Designing a minibinder against centrin-3

Centrin-3 target sequence: MSLALRSDLVVDKTKRKKRRELTEEQKQEIKDAFELFDTDKDEAIDYHELKVAMRALGFDVKKADVLKILKDYDREATGKITFEDFNEVVTDWILERDPHEEILKAFKLFDDDDSGKISLRNLRRVARELGENMSDEELRAMIEEFDKDDGDGEINQEEFIAIMTGDI

Starting binder sequence: DAEDARLRFIYLAYRMYERYLRGLAELYRERIEEAGDDDDDEDEVEELQGRAEHFSNRARRSLRRALRDNPDNEDLRRLALRYLRRLR

A model of the two together, with the target as the first chain:
């Protein structure tokens, strides 16, 4: 008896992982998404509401993913998930997400010639495609502010990650 | 200055990714209209549109944060307000 009990306690303590905590902004984002789709204001959302709430938070959820979440958390077969369970699921999904993946995808949208760098030409194209009236002076200033390593007038991937990481 | 330049990068990145995702959603919508595909294609359109809206919301949050955290920077404030109007 004593061996199994002690082993369980020791294993639990020694296997505890340090996890990043969500920022207050991330916690509020989860709450806002849930409340937006909790139309009945009963602090529970159904399959469709769960699907759109997770997609509004930026997750690539498929039908099977959403059904599995409901199956795992809807213990009383109500067809709904509570905010507390939603918050737990979404928190786990945020903490497992690779924060650099989206940044690197954005980098490739700028670097359309696959040079490995963001040039003034790339910024000018992006601004034009987005309908932004940014002057060459403004665009050049963006590059000069962050092009610190080699001064080649372009932003490499590492510099771009540093720019964007403060927002994640 | 550095905050102005960073805000412009963030805005362009989120806008570009939003437009990319909405473009993919339109391609799937066209395939649904041509082939009459099932619920899985409609789910993909909804997923891409939701992800695009997420990046638009992240841009808005970054712009509002810039306004809150830099009350004395008139150039940054003017830039952030201009971009918030463009995100409507």
């Amino acid at each position: 008896m004593s061996l199994a009990l002690r082993s369980d306690l020791v294993v639990d303590k020694t296997k505890r992982k340090k996890r990043r905590e969500l920022t207050e902004e991330q916690k509020q984002e989860i709450k806002d998404a849930f409340e937006l789709f909790d139309t009945d204001k009963d602090e529970a959302i159904d399959y469709h509401e769960l699907k759109v709430a997770m997609r509004a938070l930026g997750f690539d959820v498929k039908k099977a993913d959403v059904l599995k979440i409901l199956k795992d958390y809807d213990r009383e077969a109500t067809g709904k998930i509570t905010f507390e369970d939603f918050n737990e699921v979404v928190t786990d999904w945020i903490l497992e997400r690779d924060p650099h993946e989206e940044i690197l995808k954005a980098f490739k949208l700028f670097d359309d010639d696959d040079s490995g760098k963001i040039s003034l030409r790339n910024l000018r194209r992006v601004a034009r495609e987005l309908g932004e009236n940014m002057s060459d002076e403004e665009l050049r200033a963006m590059i000069e502010e962050f092009d610190k390593d080699d001064g080649d007038g372009e932003i490499n991937q590492e510099e771009f990650i540093a720019i964007m990481t403060g927002d994640i | 200055d550095a905050e102005d330049a960073r805000l412009r990068f963030i805005y362009l990145a989120y806008r570009m990714y939003e437009r990319y995702l909405r473009g993919l959603a339109e391609l799937y919508r066209e395939r649904i209209e041509e082939a009459g595909d099932d619920d899985d294609d409609e789910d993909e359109v909804e997923e891409l549109q939701g992800r695009a809206e997420h990046f638009s919301n992240r841009a808005r949050r970054s712009l509002r944060r810039a306004l809150r955290d830099n009350p004395d920077n008139e150039d940054l404030r003017r830039l952030a307000l201009r971009y918030l109007r463009r995100l409507r």

All structures and binding outcomes described here were computed, and none was measured.

The first mutant was compared with the starting design, the initial reference. It had methionine in place of Arg19 in the binder's first helix, and glutamine in place of Glu46 and glutamate in place of Gly50 in its second. Arg19 had hydrogen-bonded to the backbone of target Glu129, Glu46 had paired with target Lys51 and Arg55, and Gly50 had grazed the surface. Predicted affinity decreased. Met19 lay against target Leu130, while Gln46 and Glu50 found no steady partner, so lost polar contacts may have been the cost.

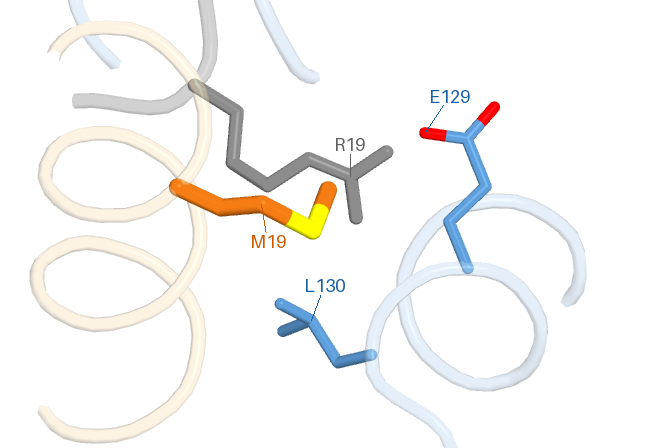
Methionine (orange) in place of binder Arg19 (gray), with target Glu129 and Leu130 (blue). Only one of the repeated predictions is pictured each time, with dashes for its possible hydrogen bonds; the discussion ignores those that don't recur across predictions.

The second mutant had glutamate in place of Arg8, tyrosine in place of Asp43 and aspartate in place of Glu47. Arg8 had formed a salt bridge with target Glu138, Asp43 had formed one with target Lys51, and Glu47 had sat near the like-charged target Asp60. Predicted affinity was essentially unchanged. Glu8 now faced a like charge, but Tyr43 rested on target His48 and Asp47 paired with target Arg55, perhaps balancing the losses.

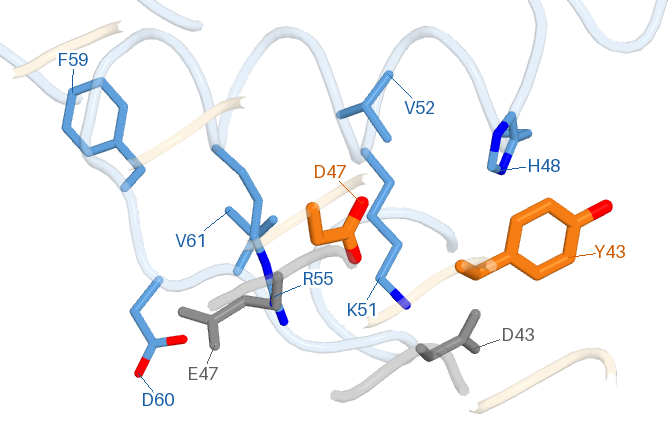
Aspartate in place of binder Glu47 and tyrosine in place of Asp43, with target His48, Lys51, Arg55 and Asp60.

Next came glutamate in place of Arg19, which had touched target Glu129, and glutamine in place of Glu47, which had lain against target Arg55 and Asp60. Again predicted affinity held steady. Glu19 only brushed target Leu130, and Gln47 stayed on Arg55 without repelling Asp60. Either the effects canceled or neither change mattered much.

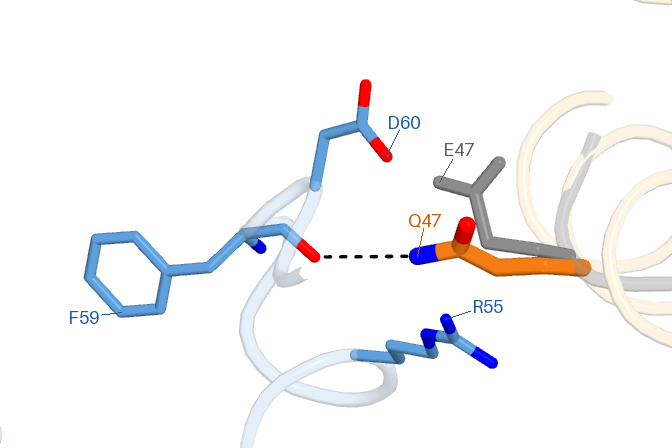
Glutamine in place of binder Glu47, the old binder laid onto the new pose, with target Arg55, Phe59 and Asp60.

The fourth mutant altered the first helix, with leucine in place of both Ala5 and Phe9 and methionine in place of Tyr20. Ala5 had touched target Met142, Glu145 and Phe146, and Tyr20 target Leu109. Phe9 had occupied a hydrophobic pocket formed by target Leu123, Met142, Phe146, Phe160 and Ile163. The changes decreased predicted affinity. Leu5 added target Ala141 and Met20 kept Leu109, but Leu9, although it met target Phe110, no longer reached Leu123 or Phe146. The smaller side chain probably underfilled the pocket.

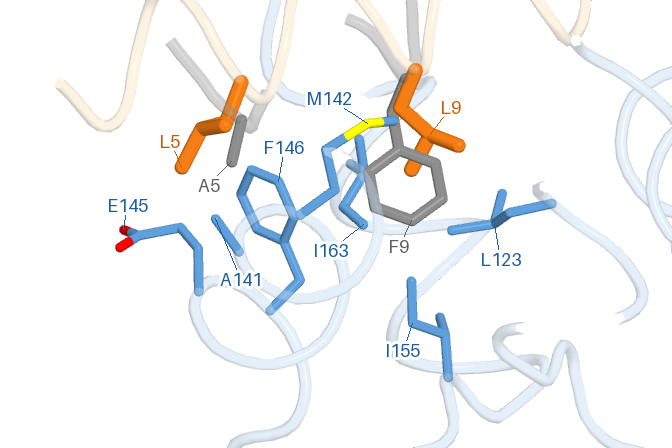
Leucine in place of binder Phe9 and Ala5, with target Leu123, Ala141, Met142, Phe146 and Ile163.

Another mutant carried phenylalanine in place of Arg8, arginine in place of Tyr14 and tyrosine in place of Arg51. The old residues had touched, respectively, target Glu138 and Met142, target Met164 and Asp167, and target Gly58. Predicted affinity decreased sharply. The mutant could not be placed on the target with confidence, so no reliable contacts were available to explain the result.

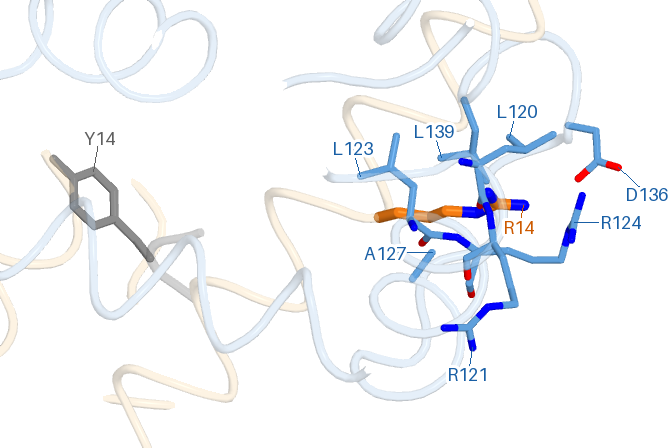
Arginine in place of binder Tyr14, the mutant laid onto the reference pose, with target Leu120, Arg121, Arg124 and Asp136.

The sixth mutant had valine in place of Leu12 and lysine in place of both Arg19 and Arg86. Leu12 had nestled among target Phe110, Val126, Leu130 and Met134, and Arg19 against target Glu129. Arg86, in the third helix, had bonded to target Glu132 and the backbone of Gly131. There was a decrease in predicted affinity. Val12 kept the same neighbors, and Lys86 the salt bridge, but neither lysine retained the backbone hydrogen bond. Looser packing by valine, or lysine's more limited hydrogen bonding, could have contributed.

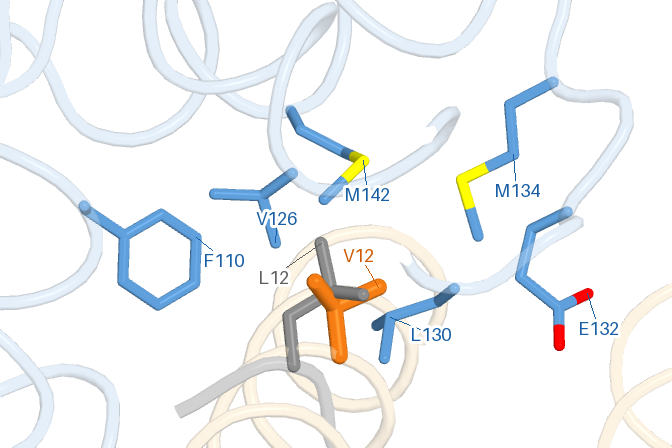
Valine in place of binder Leu12, with target Phe110, Val126, Leu130 and Met134.

The seventh mutant combined tryptophan in place of Tyr20, which had rested on target Leu109, with glutamine in place of Glu47, the acid beside target Asp60. Predicted affinity increased, and this mutant became the reference, so both changes were carried forward. The larger ring of Trp20 covered target Lys105 as well as Leu109. Gln47, whose neutral amide can donate to a carboxylate, turned a repulsion into a hydrogen bond with Asp60. Both plausibly helped, though Gln47 had brought no net gain alongside Glu19.

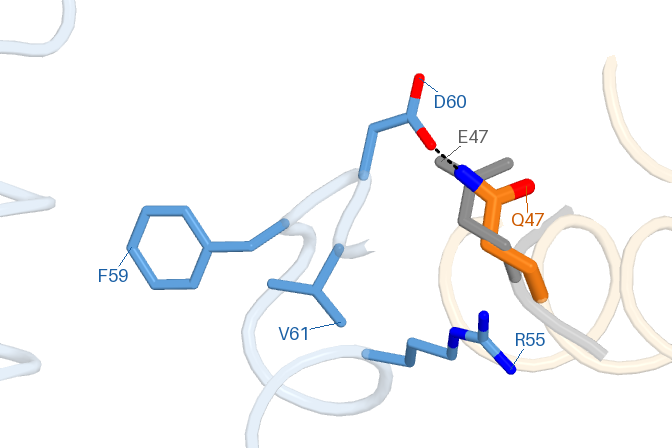
Glutamine in place of binder Glu47, with target Arg55, Phe59, Asp60 and Val61.

Into this reference went glutamate in place of Met16, proline in place of Leu24 and tryptophan in place of His54. Met16 had packed against target Leu109, Val126 and Leu130, whereas Leu24 had no steady partner. His54, in the second helix, had hydrogen-bonded to target Glu29 and the backbone of Ala56 and Leu57. The decrease in predicted affinity was large. Glu16 paired with target Arg125 but brought a charge onto a hydrophobic patch, close to target Glu129. Trp54 reached target Glu102 but lost the bonds to Glu29 and Ala56. Proline might also have disturbed the first helix.

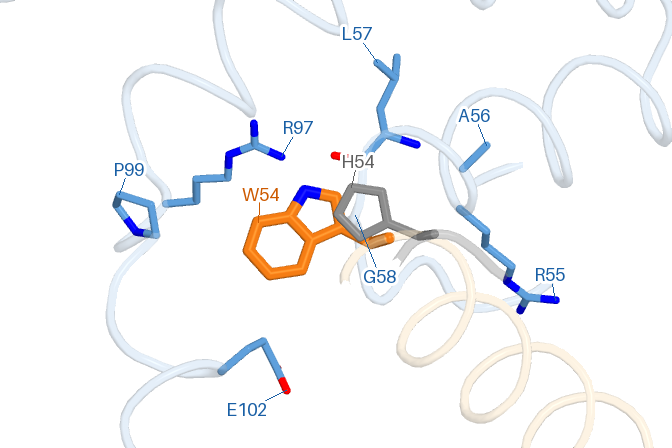
Tryptophan in place of binder His54, with target Ala56, Leu57, Gly58 and Glu102.

The ninth mutant had only glutamate in place of the hydrophobically packed Met16 and tryptophan in place of the hydrogen-bonding His54. Here too predicted affinity decreased steeply, so the loss did not require proline. Glu16 again lacked the contact with target Leu130 and lay near target Glu129, while Trp54 made none of the histidine's hydrogen bonds. Burying an acid seemed a likely penalty, but the two changes were not separated.

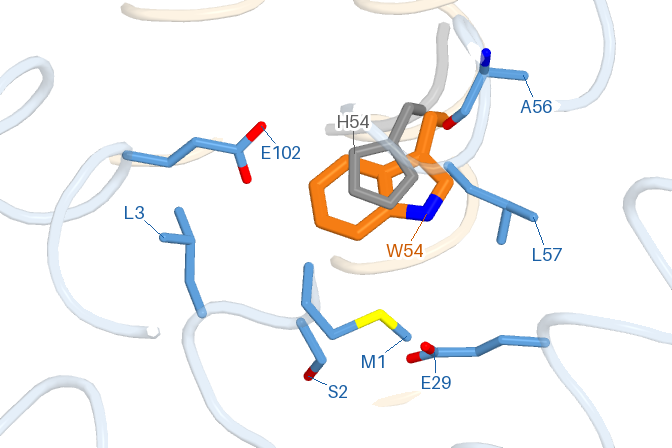
Tryptophan in place of binder His54, with target Glu29, Ala56, Leu57 and Glu102.

The tenth mutant had lysine in place of Tyr11 and tyrosine in place of both Leu12 and Arg65. Tyr11 had hydrogen-bonded to target Glu132, Leu12 had touched target Phe110, Val126 and Met134, and Arg65 had paired with target Glu25 and Asp167. A large decrease in predicted affinity followed. The binder shifted on the target, and none of the new residues held a steady contact. A rigid, polar-tipped ring may have fitted poorly at position 12, although lost polar bonds could also have mattered.

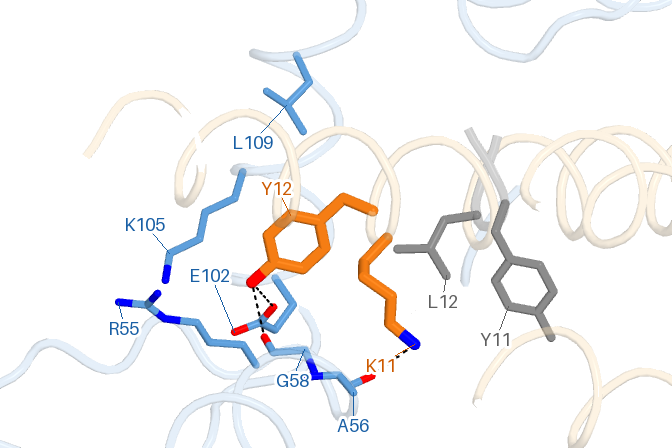
Tyrosine in place of binder Leu12 and lysine in place of Tyr11, the old binder laid onto the new pose, with target Arg55, Glu102, Lys105 and Leu109.

The next mutant had tryptophan in place of Phe9, leucine in place of Tyr17 and glutamate in place of Ser62. Phe9 had sat in the pocket by target Phe146, Tyr17 had lain along target Glu102, Lys105, Ala106 and Leu109, and Ser62 had hydrogen-bonded to target Asp167. Predicted affinity increased, and all three changes passed into a new reference. Trp9 kept the pocket contacts, added target Phe110, Ile118 and Ile155, and donated a hydrogen bond to the backbone of target Met142. Leu17 gave up Glu102, and Glu62 had no steady partner. A better-filled pocket was therefore the likeliest explanation, though tryptophan was not tested alone.

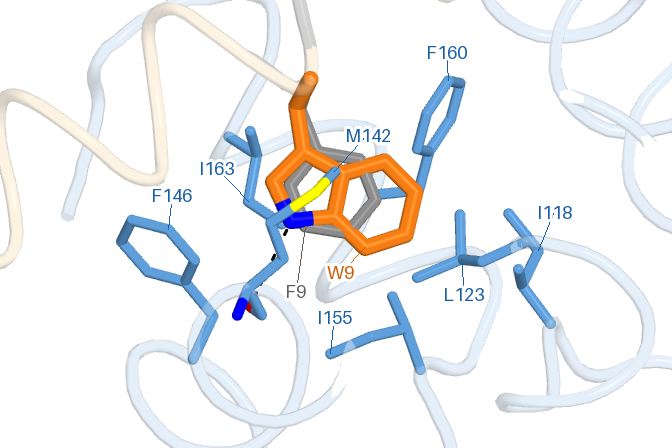
Tryptophan in place of binder Phe9, with target Ile118, Leu123, Met142, Phe146, Ile155, Phe160 and Ile163.

The twelfth mutant introduced phenylalanine in place of Leu17, glutamate in place of Asp43 and lysine in place of Glu46. Leu17 had touched target Lys105, Ala106 and Leu109, Asp43 had paired with target Lys51 and Arg55, and Glu46 had skimmed Arg55. Predicted affinity decreased markedly. Phe17 added target Glu102, Glu43 exchanged Arg55 for target His48, and Lys46 had no steady partner. Binder Gln47 also lost its bond to target Asp60. A positive charge near this basic patch may have been unfavorable, but the contacts did not explain so large a loss.

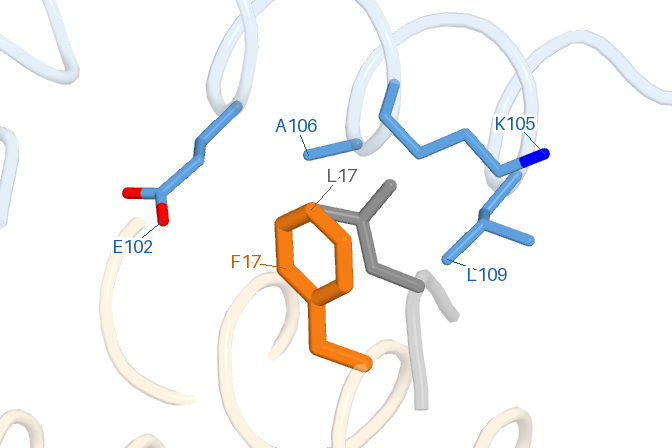
Phenylalanine in place of binder Leu17, with target Glu102, Lys105, Ala106 and Leu109.

Phenylalanine in place of Tyr11, the hydrogen-bond partner of target Glu132, was then combined with methionine in place of Leu12, which had touched target Phe110, Val126, Met134 and Met142. Predicted affinity stayed about the same. Phe11 still lay on Glu132 but lacked the hydroxyl to bond with it. Met12 left Met134 and reached target Leu123, Ala127 and Leu130, suggesting that a flexible hydrophobic chain could adapt to this site.

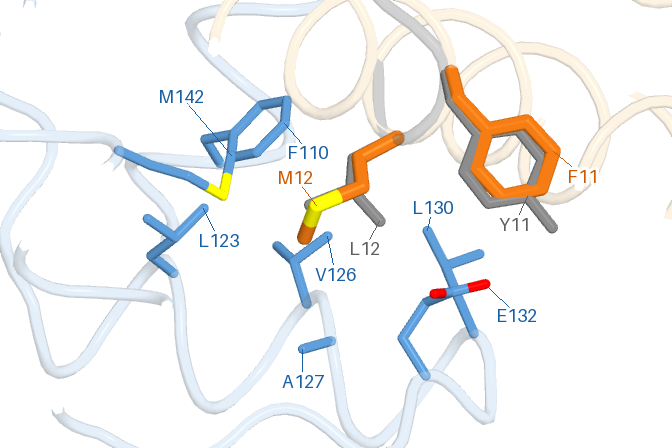
Methionine in place of binder Leu12 and phenylalanine in place of Tyr11, with target Phe110, Leu123, Val126, Leu130 and Glu132.

The fourteenth mutant had isoleucine in place of Leu63, in the second helix, and tyrosine in place of Asn70, in a loop. Neither old residue had steadily touched the target. No real difference in predicted affinity emerged, probably because the new side chains also lay outside the interface.

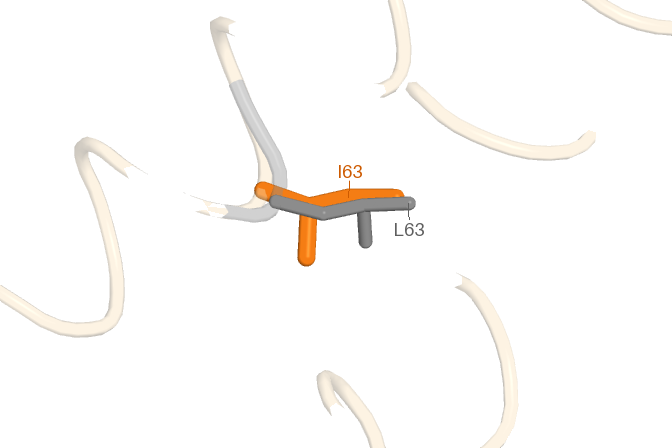
Isoleucine in place of binder Leu63, with no target residue near enough to be drawn.

A further mutant had leucine in place of Ala5, arginine in place of Glu44 and methionine in place of Arg51. These had contacted, in turn, target Glu145 and Phe146, target Lys62, and target Gly58. Predicted affinity barely moved. Leu5 added target Ala141 and Met142, Arg44 lost the salt bridge, and Met51 only grazed Gly58. These peripheral positions appeared tolerant, which pointed to Leu9 or Met20, more than Leu5, as the fourth mutant's weakness.

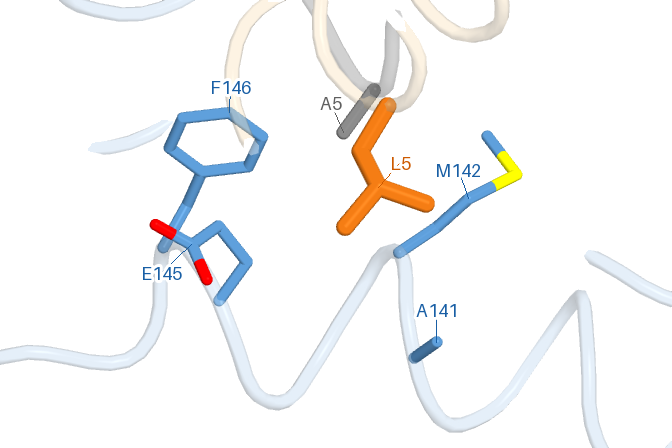
Leucine in place of binder Ala5, with target Ala141, Met142, Glu145 and Phe146.

The sixteenth mutant had isoleucine in place of Arg8, methionine in place of Gly50 and leucine in place of Arg61. The arginines had formed salt bridges with target Glu138 and Glu29, respectively, and Gly50 had lightly touched target Arg55. Predicted affinity decreased greatly. Both bridges vanished, Ile8 kept target Met134 and Met142, and Met50 pressed against target Arg55 and Ala56. Since the second mutant had tolerated losing the Glu138 bridge, crowding at position 50 or the loss of Arg61 may have mattered more.

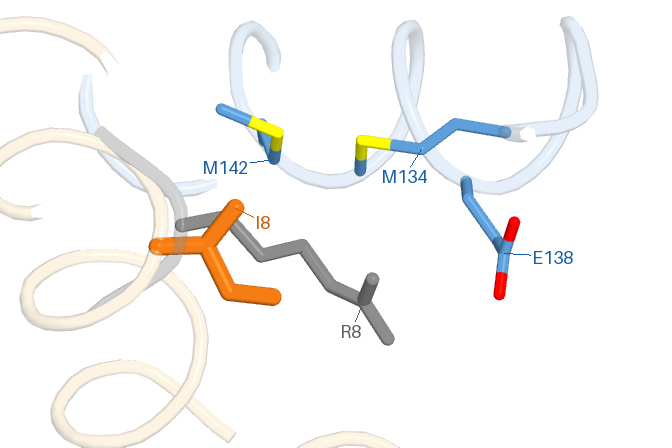
Isoleucine in place of binder Arg8, with target Met134, Glu138 and Met142.

The best design overall was the eleventh mutant, whose predicted affinity was far higher than that of the start. It carried Trp9, Leu17, Trp20, Gln47 and Glu62, and its interface was modeled with confidence.

Final binder sequence: DAEDARLRWIYLAYRMLERWLRGLAELYRERIEEAGDDDDDEDEVEQLQGRAEHFSNRARRELRRALRDNPDNEDLRRLALRYLRRLR

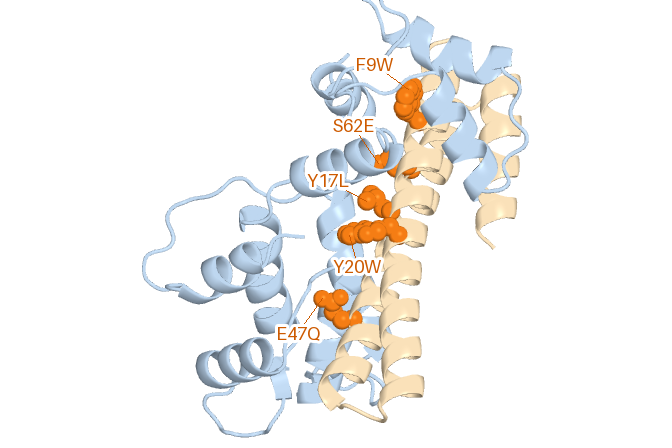
The final complex, with the target pale blue, the binder pale orange and the side chains that differ from the start as orange spheres.

Against centrin-3, the predictions favored a hydrophobic face on the binder's first helix. Its anchor was tryptophan at position 9, filling the pocket around target Leu123, Phe146 and Phe160. Leucine or methionine suited position 12, methionine position 16, and leucine and tryptophan positions 17 and 20, over target Lys105 and Leu109. Around this core, the favored design kept binder Arg8, Arg15, Arg19, Arg61, Arg65 and Arg86 opposite target glutamates. On the second helix, it set Asp43 against target Lys51 and Arg55, neutral Gln47 beside target Asp60, and His54 on target Leu57 and Gly58.

The predictions disfavored mutants with a smaller residue at binder position 9, valine or tyrosine at 12, an acid at 16 together with tryptophan at 54, a larger residue at 50, or hydrophobic replacements for Arg8 or Arg61. Replacing Glu46 likewise accompanied lower predicted affinity. Because every change came in combination with others, these preferences remained inferences about the individual positions.